Side-chain swaps in a minibinder against a GIY-YIG domain-containing protein

The target is a GIY-YIG domain-containing protein from candidate-phyla bacteria, possibly just one domain of it: MNQTTINPFWMKCDNNAWCLLERVDLSHKYYDNFEGVYIIWYWDNIGNPVTVRVGQGNIRNRIAAHRKDPQIQRYAHLSLLVTWTDVLPYSRNGVEAYLSKTLKPLVGSRFPDTKPIPVVPPFRVNPSWNRIAPQARPY

The starting design is a 92-residue minibinder: DSEEELEEAVESIVRFVLRFVRYPIGSVTITMPGPPFDDDDDKELTVTISEEDGVITVRLETDDGVVEEEVSPDDTTDELLALARALLEAVR

Folding the sequences together gives this model.
């Protein structure tokens, strides 16, 4: 036993909804120097999250790159969501490793050869409150 | 153990508040799907930090309650820690 599970706050967008990958406003100064760990996913037809990508780094740059990545964009018709959290720099490799092993992203290959650091992921299979955004995006 | 988890949540809220003050945006919403309170109900803790007409508000919400307070951009880190701690105690 060497570390307590990290239980971070994960970013949401307007109306307490998960952010759409393609609609986050990356030009906003809020993203200046924001570094952390991020997850890209979609909801399958029964409400389970399907993780497409896990990564870390400068959130603006990583989101921008994934918007242009054909391996990610093959899933774009499924309404890709993104969330991120700040994680202290020396924990990022471990958190990324943990999320990659547990969420099994469809895209992405390597994570650092670093001991995983357990983290509570942003979503559970619970249709009551956090499922509204993908299917209820009236706009 | 729950005291340690609570303090980690307090510190995280303060980091997001300090970022909001430094890099203003209209609103930031963040969520913790298993807060260190009583999670028999799969409770979620949502924090919204928002600014309107120069007033910054931090709002905490669970399915059991809502609390909020104003923060000053001039508050020290220690003042923000105390505020976040008080809000967490009040919302559980």
């Amino acid at each position: 036993m060497n570390q307590t599970t990290i239980n971070p706050f994960w970013m949401k967008c307007d109306n307490n909804a998960w952010c759409l990958l393609e609609r986050v406003d990356l030009s906003h100064k809020y993203y200046d120097n924001f570094e952390g760990v991020y997850i890209i996913w979609y909801w399958d037809n029964i409400g389970n999250p399907v993780t497409v990508r896990v990564g870390q780094g400068n959130i603006r740059n990583r989101i921008a790159a994934h918007r242009k990545d054909p391996q990610i964009q093959r899933y774009a018709h499924l309404s890709l969501l993104v969330t991120w959290t700040d994680v202290l720099p020396y924990s990022r490799n471990g958190v990324e490793a943990y999320l990659s092993k547990t969420l099994k992203p469809l895209v992405g290959s390597r994570f650092p050869d670093t001991k995983p650091i357990p983290v509570v992921p942003p979503f559970r299979v619970n249709p009551s409150w956090n499922r509204i955004a993908p299917q209820a995006r009236p706009y | 153990d729950s005291e340690e988890e609570l303090e980690e949540a307090v510190e995280s809220i303060v980091r997001f508040v300090l970022r909001f003050v430094r890099y203003p945006i209209g609103s930031v919403t963040i969520t913790m799907p298993g807060p260190p309170f009583d999670d028999d109900d799969d409770k979620e803790l949502t924090v919204t930090i928002s600014e309107e007409d120069g007033v910054i508000t931090v709002r905490l919400e669970t399915d059991d309650g809502v609390v909020e307070e104003e923060v000053s951009p001039d508050d020290t880190t220690d003042e923000l820690l105390a505020l976040a701690r008080a809000l967490l105690e009040a919302v559980r």

The site centers on the target's Phe9 and the strand that follows it, Trp10 to Lys12. The binder's first strand pairs with this segment through backbone hydrogen bonds, while residues from its first helix and first two strands gather around the Phe9 ring. Further along that helix, the binder's Arg15 forms a salt bridge with target Asp86, and its Arg19 hydrogen-bonds to the backbone of target Tyr30, Asp32 and Asn33. All structures and outcomes here are predicted by computation, and none has been measured.

1. T31E/L45V comes out far behind the starting design in the prediction. The mutant has no reliable pose, so only the old contacts can guide us. The binder's Thr31 pairs with the backbone of target Trp10 and lies against Lys12 and Trp18, while its Leu45 touches target Phe9. A charge beside a tryptophan or a shorter reach toward Phe9 could each be costly.

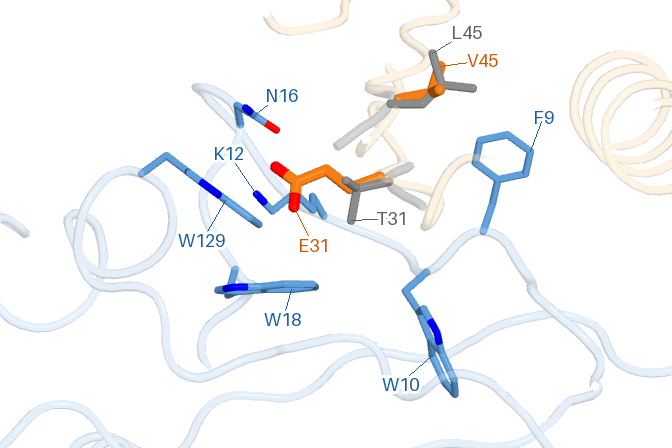
T31E/L45V laid onto the earlier pose near target Phe9, Trp10, Lys12 and Trp18, with old side chains in gray, new ones in orange and target residues in blue. The close-ups each come from a single predicted structure, whose polar contacts are dashed; the text counts only contacts that most of the models share.

2. P24G/T31V ranks lower than the starting design. The binder's Val31 keeps the strand pairing and adds side-chain contact with target Trp10. Its Pro24 only grazed target His28, and glycine makes no lasting contact, while its Arg19 loses the bond to target Asn33. A more flexible loop may be the cost, though the two swaps are not separated here.

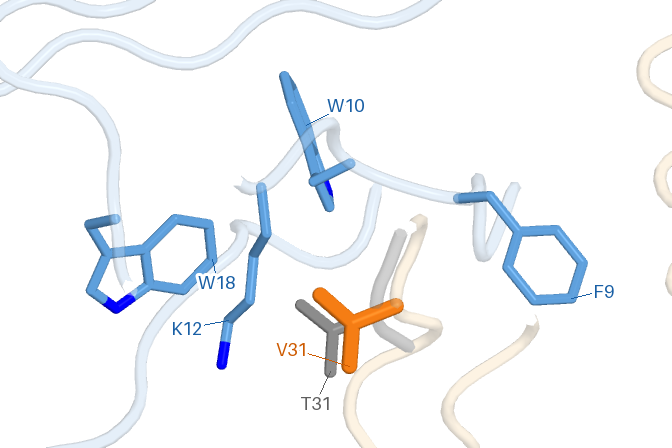
T31V beside target Phe9, Trp10, Lys12 and Trp18.

3. T31V/M32R is predicted to be beneficial and becomes the parent sequence. The binder's Val31 retains threonine's contacts, and its Arg32 lies against target Asn7 and Phe9 as methionine did. Binder Ala9 now reaches target Phe9 and binder Pro33 reaches Trp10, although binder Gly34 loses its bond to Asn7. Valine keeps the branched shape that suits a strand and offers a less polar surface to target Trp18, but neither swap can claim the gain alone. Its presence here does make P24G the likelier liability in mutant 2.

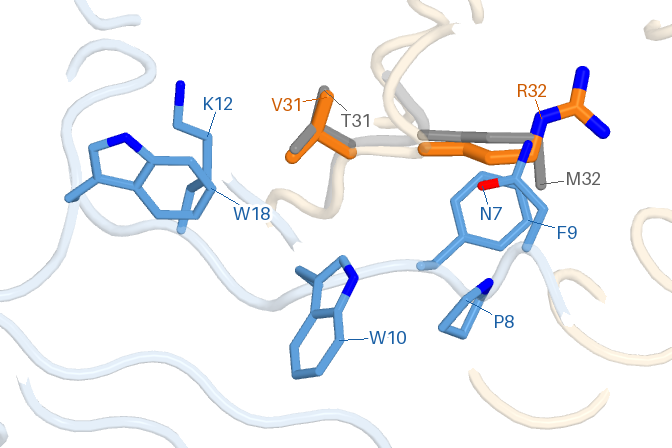
T31V/M32R with target Asn7, Phe9, Trp10, Lys12 and Trp18.

4. S27E/I49L ranks higher still, and both swaps join the parent sequence. The binder's Ser27 had no steady partner, whereas the longer Glu27 hydrogen-bonds to the backbone of target Asn15. Nearby, binder Phe16 moves from target Phe34 and Asp86 to Met11, and binder Phe20 and Ile25 gain target Tyr30 and Tyr31, respectively, while binder Val28 eases off Tyr30. The new bond is an appealing explanation. However, binder position 49, which has no steady target contact with either side chain, could contribute through the fold.

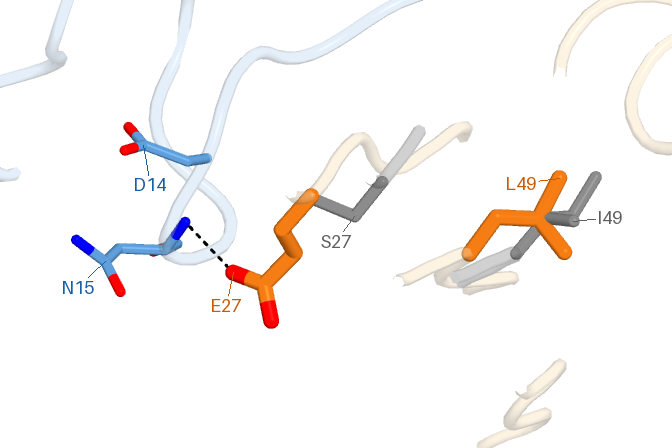
S27E/I49L, with target Asp14 and Asn15.

5. V31D/E44W is predicted to destabilize the complex severely. The binder's Asp31 keeps the backbone pairing and forms a salt bridge with target Lys12, but gives up the packing against Trp10 and Trp18 that valine has in the parent sequence. Binder Trp44 reaches target Pro122 and Arg124, where glutamate had no lasting contact. These additions apparently cannot repay the lost aromatic packing, which extends to binder Phe16 and Phe20.

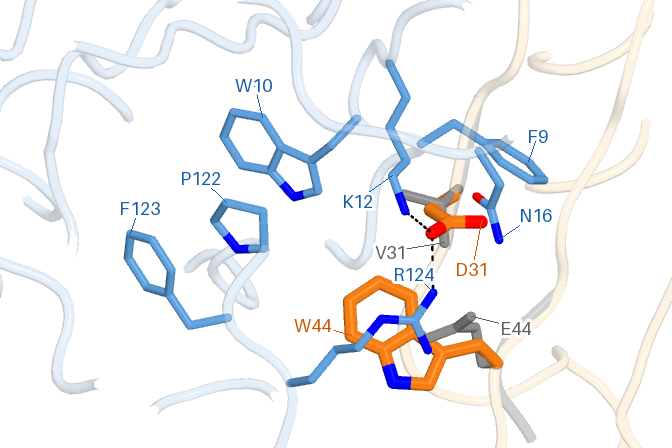
V31D/E44W among target Trp10, Lys12, Pro122 and Arg124.

6. I13L/I30V comes out behind in the prediction. The binder's Leu13 still touches target Phe9, and its Val30 still touches Phe9, Trp10 and Met11. Elsewhere, binder Ala9 loses target Phe9 and binder Phe16 loses Met11, though binder Val47 gains Phe9. Valine is one carbon smaller than isoleucine and leucine branches differently, so the same partners may simply fit less snugly.

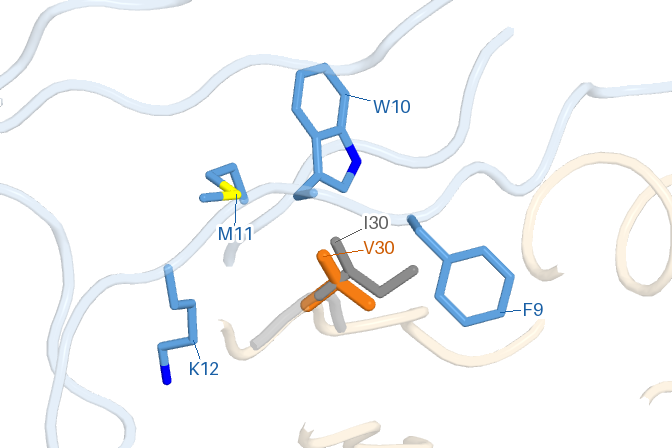
I30V against target Phe9, Trp10, Met11 and Lys12.

7. With R32M/P35T the design ranks far lower, and no dependable pose emerges. The binder's Arg32 had rested on target Asn7 and Phe9, and its Pro35 only brushed target Arg124. Methionine made those same contacts in the starting design, so its return is an incomplete explanation. Losing the proline may loosen the loop after the pairing strand.

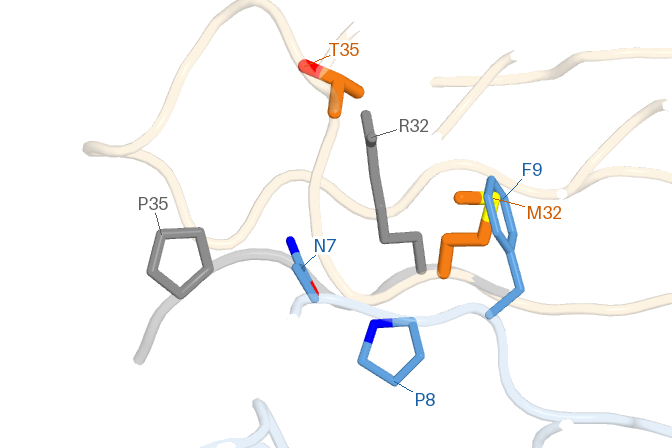
R32M/P35T laid onto the earlier pose, beside target Asn7, Pro8 and Phe9.

8. R32I/E44D is predicted to be strongly deleterious, again without a trustworthy pose. The binder's Glu44 has no steady target contact to lose, which draws attention to position 32. Arginine and methionine both offer a long, flexible chain to target Asn7 and Phe9, and a short, branched isoleucine may not fit the same way. An effect of Asp44 on its own loop remains possible.

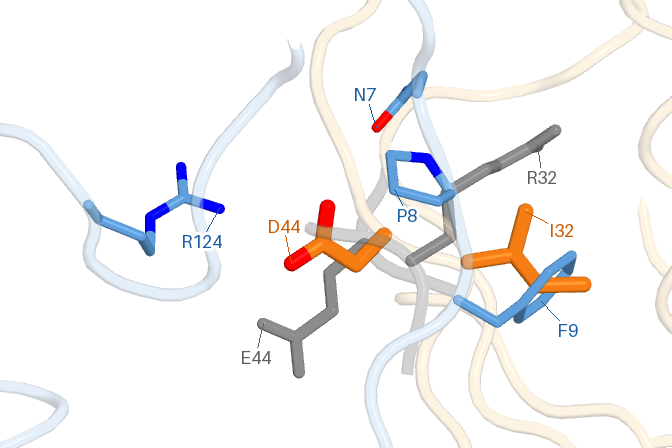
R32I/E44D laid onto the earlier pose, with target Asn7, Phe9 and Arg124.

9. E27V/P36I ranks below the parent sequence. Valine's side chain cannot make the hydrogen bond from binder Glu27 to target Asn15, and binder position 36 has no steady contact before or after. The packing changes of mutant 4 also reverse: binder Phe16 returns to target Phe34 and Asp86, and binder Phe20 and Ile25 lose target Tyr30 and Tyr31. This suggests that Glu27 helps hold that arrangement.

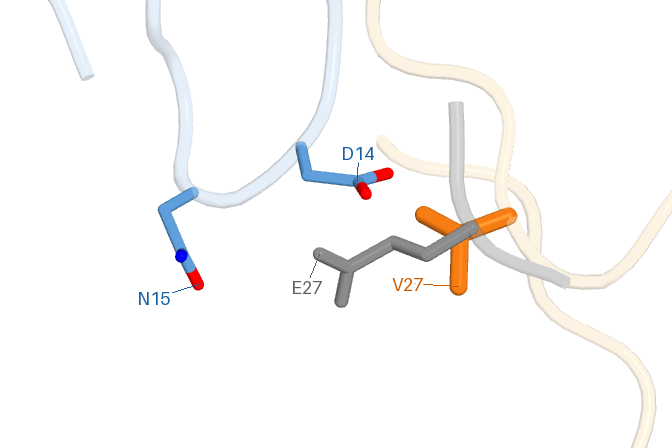
E27V near target Asp14 and Asn15.

10. P24R/V28A falls far behind in the prediction. In the parent sequence, the backbone of binder Pro24 hydrogen-bonds to target His28, and the arginine mutant loses this link. Binder Val28 lightly touches target Lys12, Cys13 and Tyr30, whereas alanine only grazes Met11. Binder Phe20 and Ile25 again lose target Tyr30 and Tyr31. The proline and valine probably support this corner's shape more than their modest contacts suggest.

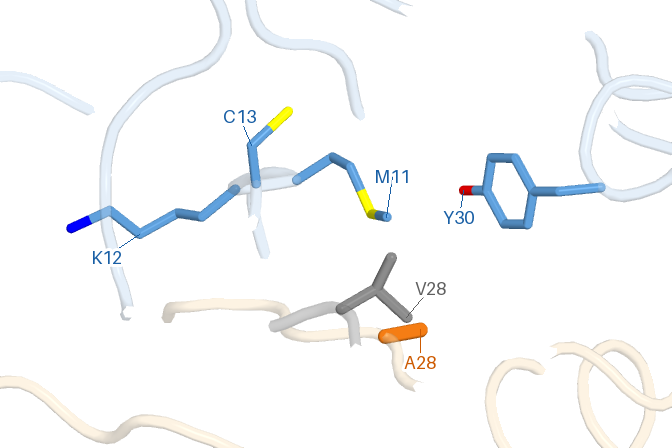
V28A with target Met11, Lys12, Cys13 and Tyr30.

11. I13L/R19Y is predicted to be highly deleterious. The binder's Leu13 stays on target Phe9, but its Tyr19 keeps only the packing against target Phe34. Gone are arginine's contact with Tyr30 and its hydrogen bonds to the backbone of Tyr30, Asp32 and Asn33. A guanidinium can donate to several carbonyls at once, which a tyrosine hydroxyl cannot, so this is probably the main loss, although I13L may add to it.

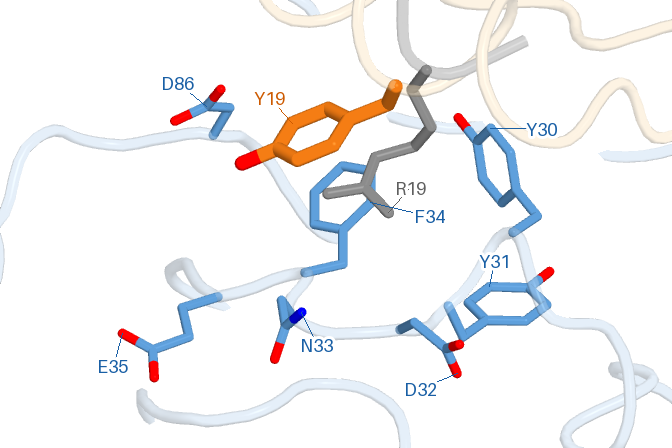
R19Y facing target Tyr30, Asp32, Asn33 and Phe34.

12. For S12G/I30V, the prediction is a less stable complex. The binder's Ser12 rests on target Phe9, which glycine scarcely reaches, and glycine also tends to weaken a helix. Binder Val30 keeps its partners, but binder Ala9 and Phe16 lose target Phe9 and Met11, just as in mutant 6. Binder Glu27 loses its bond and sits near the like charge of target Asp14. The recurring losses hint that the full bulk of binder Ile30 matters.

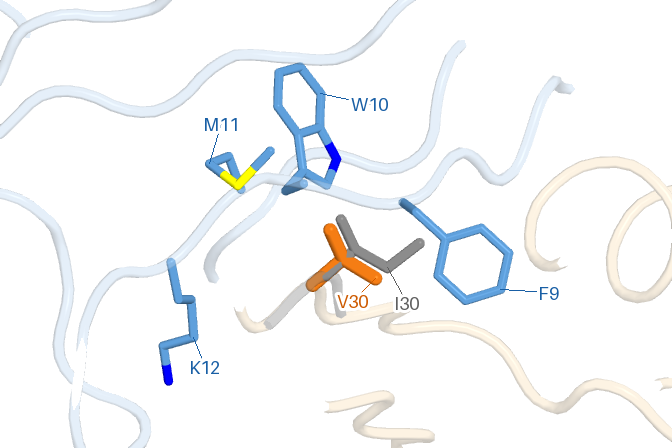
I30V alongside target Phe9, Trp10, Met11 and Lys12.

13. G26Y/V31M ranks far lower, with no credible pose. The binder's Gly26 has no steady target contact, but may allow a turn that tyrosine resists. Its Val31 fits against target Trp10, Lys12 and Trp18, where a longer, unbranched methionine might crowd the rings or support the strand less well. Either swap could be responsible.

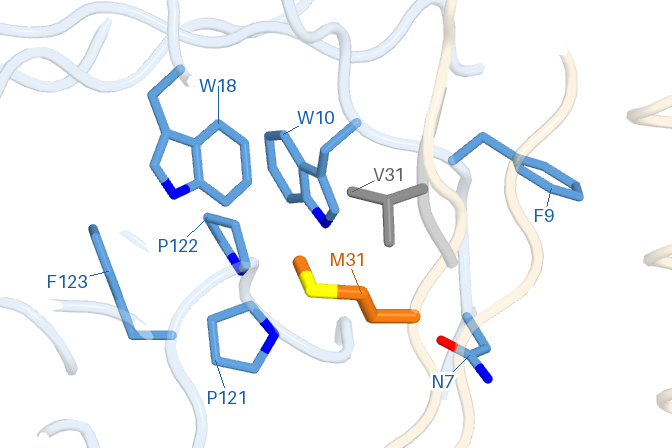
V31M laid onto the earlier pose, near target Phe9, Trp10, Trp18 and Pro122.

14. E27G/E44Y is predicted to destabilize the complex greatly. Binder Tyr44 gains a hydrogen bond to the backbone of target Pro122, but binder Gly27 loses the one to Asn15, and the packing reverts as in mutant 9. The larger drop here could reflect glycine weakening the strand, or a cost of the aromatic at position 44.

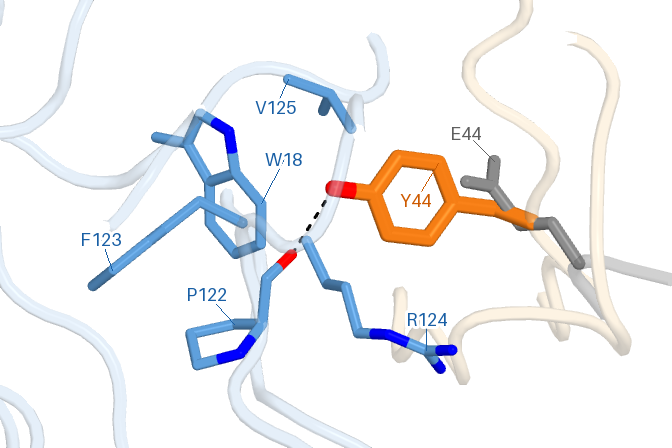
E44Y beside target Trp18, Pro122, Phe123 and Arg124.

15. I13Y/R15K comes out behind the parent sequence in the prediction. Binder Lys15 keeps the positive charge but loses arginine's salt bridge, only skimming target Asp86 and Leu88. Binder Tyr13 still contacts target Phe9, while binder Ala9 loses that ring and binder Ile30 loses Trp10. Lysine's shorter reach and tyrosine's bulk may both contribute.

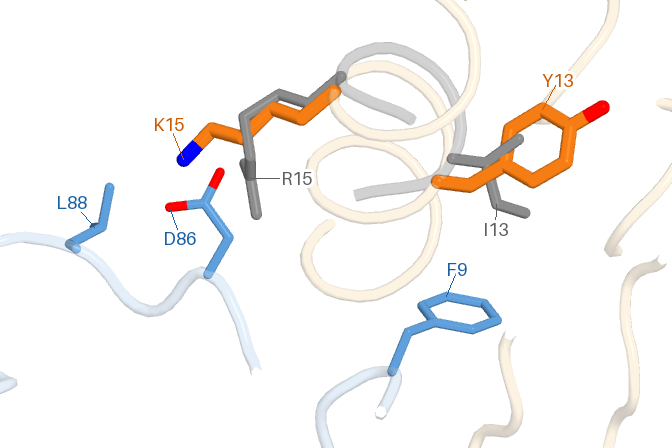
R15K/I13Y with target Phe9, Asp86 and Leu88.

16. G26Y/P36I ranks far lower. Neither binder position has a steady target contact before or after, so direct contacts do not explain the result. Yet binder Ile25 loses target Tyr30 and Tyr31, and binder Arg19 loses its bond to Asn33. Since Tyr26 sits next to Ile25 and also appears in mutant 13, a distorted loop is a reasonable guess.

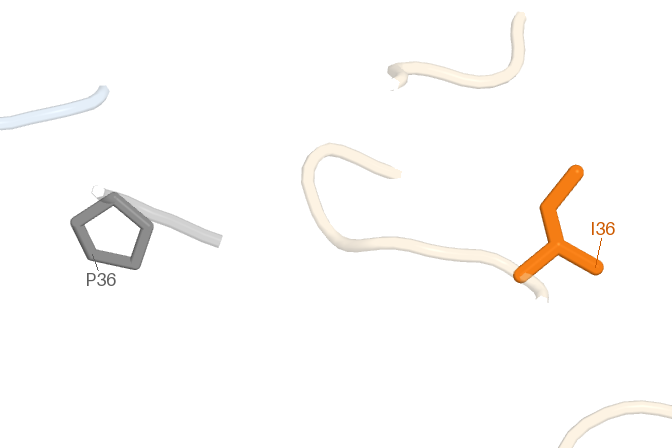
P36I with the old binder laid onto the new pose and no target residue close enough to be drawn.

The best design overall is mutant 4, which carries S27E/T31V/M32R/I49L and ranks far above the start, with a confidently predicted interface: DSEEELEEAVESIVRFVLRFVRYPIGEVTIVRPGPPFDDDDDKELTVTLSEEDGVITVRLETDDGVVEEEVSPDDTTDELLALARALLEAVR

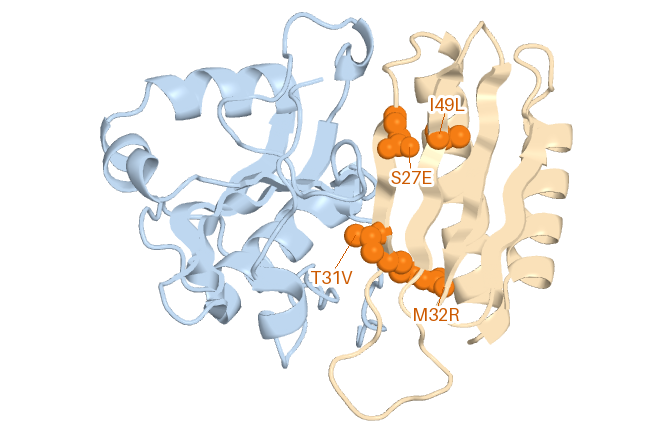
The whole final complex, with the target in pale blue, the binder in pale orange and the side chains that differ from the start as orange spheres.

For this target, the predictions favor a binder strand paired with the target's Trp10 and Lys12 through binder positions 31 and 29. They prefer a compact, branched, uncharged side chain at binder position 31, against the target's tryptophans, and a long, flexible one such as arginine at 32. Target Phe9 is best enclosed by the binder's small Ala9 and Ser12 and its aliphatic Ile13, Ile30 and Leu45. Binder Phe16, Phe20 and Ile25 supply hydrophobic cover for target Met11, Tyr30 and Tyr31. The favored polar anchors are binder Arg15 for target Asp86, binder Arg19 for the backbone around target Asp32, and binder Glu27 for the backbone of target Asn15.

The predictions disfavor an acid at binder position 31, trimming binder positions 12, 28 or 30, and replacing the anchors or the binder's loop prolines and Gly26. Reaching for target Pro122 with an aromatic at binder position 44 brings no predicted benefit in the combinations tried. Because every mutant carries two swaps, these preferences are inferences, firmest where the same pattern recurs.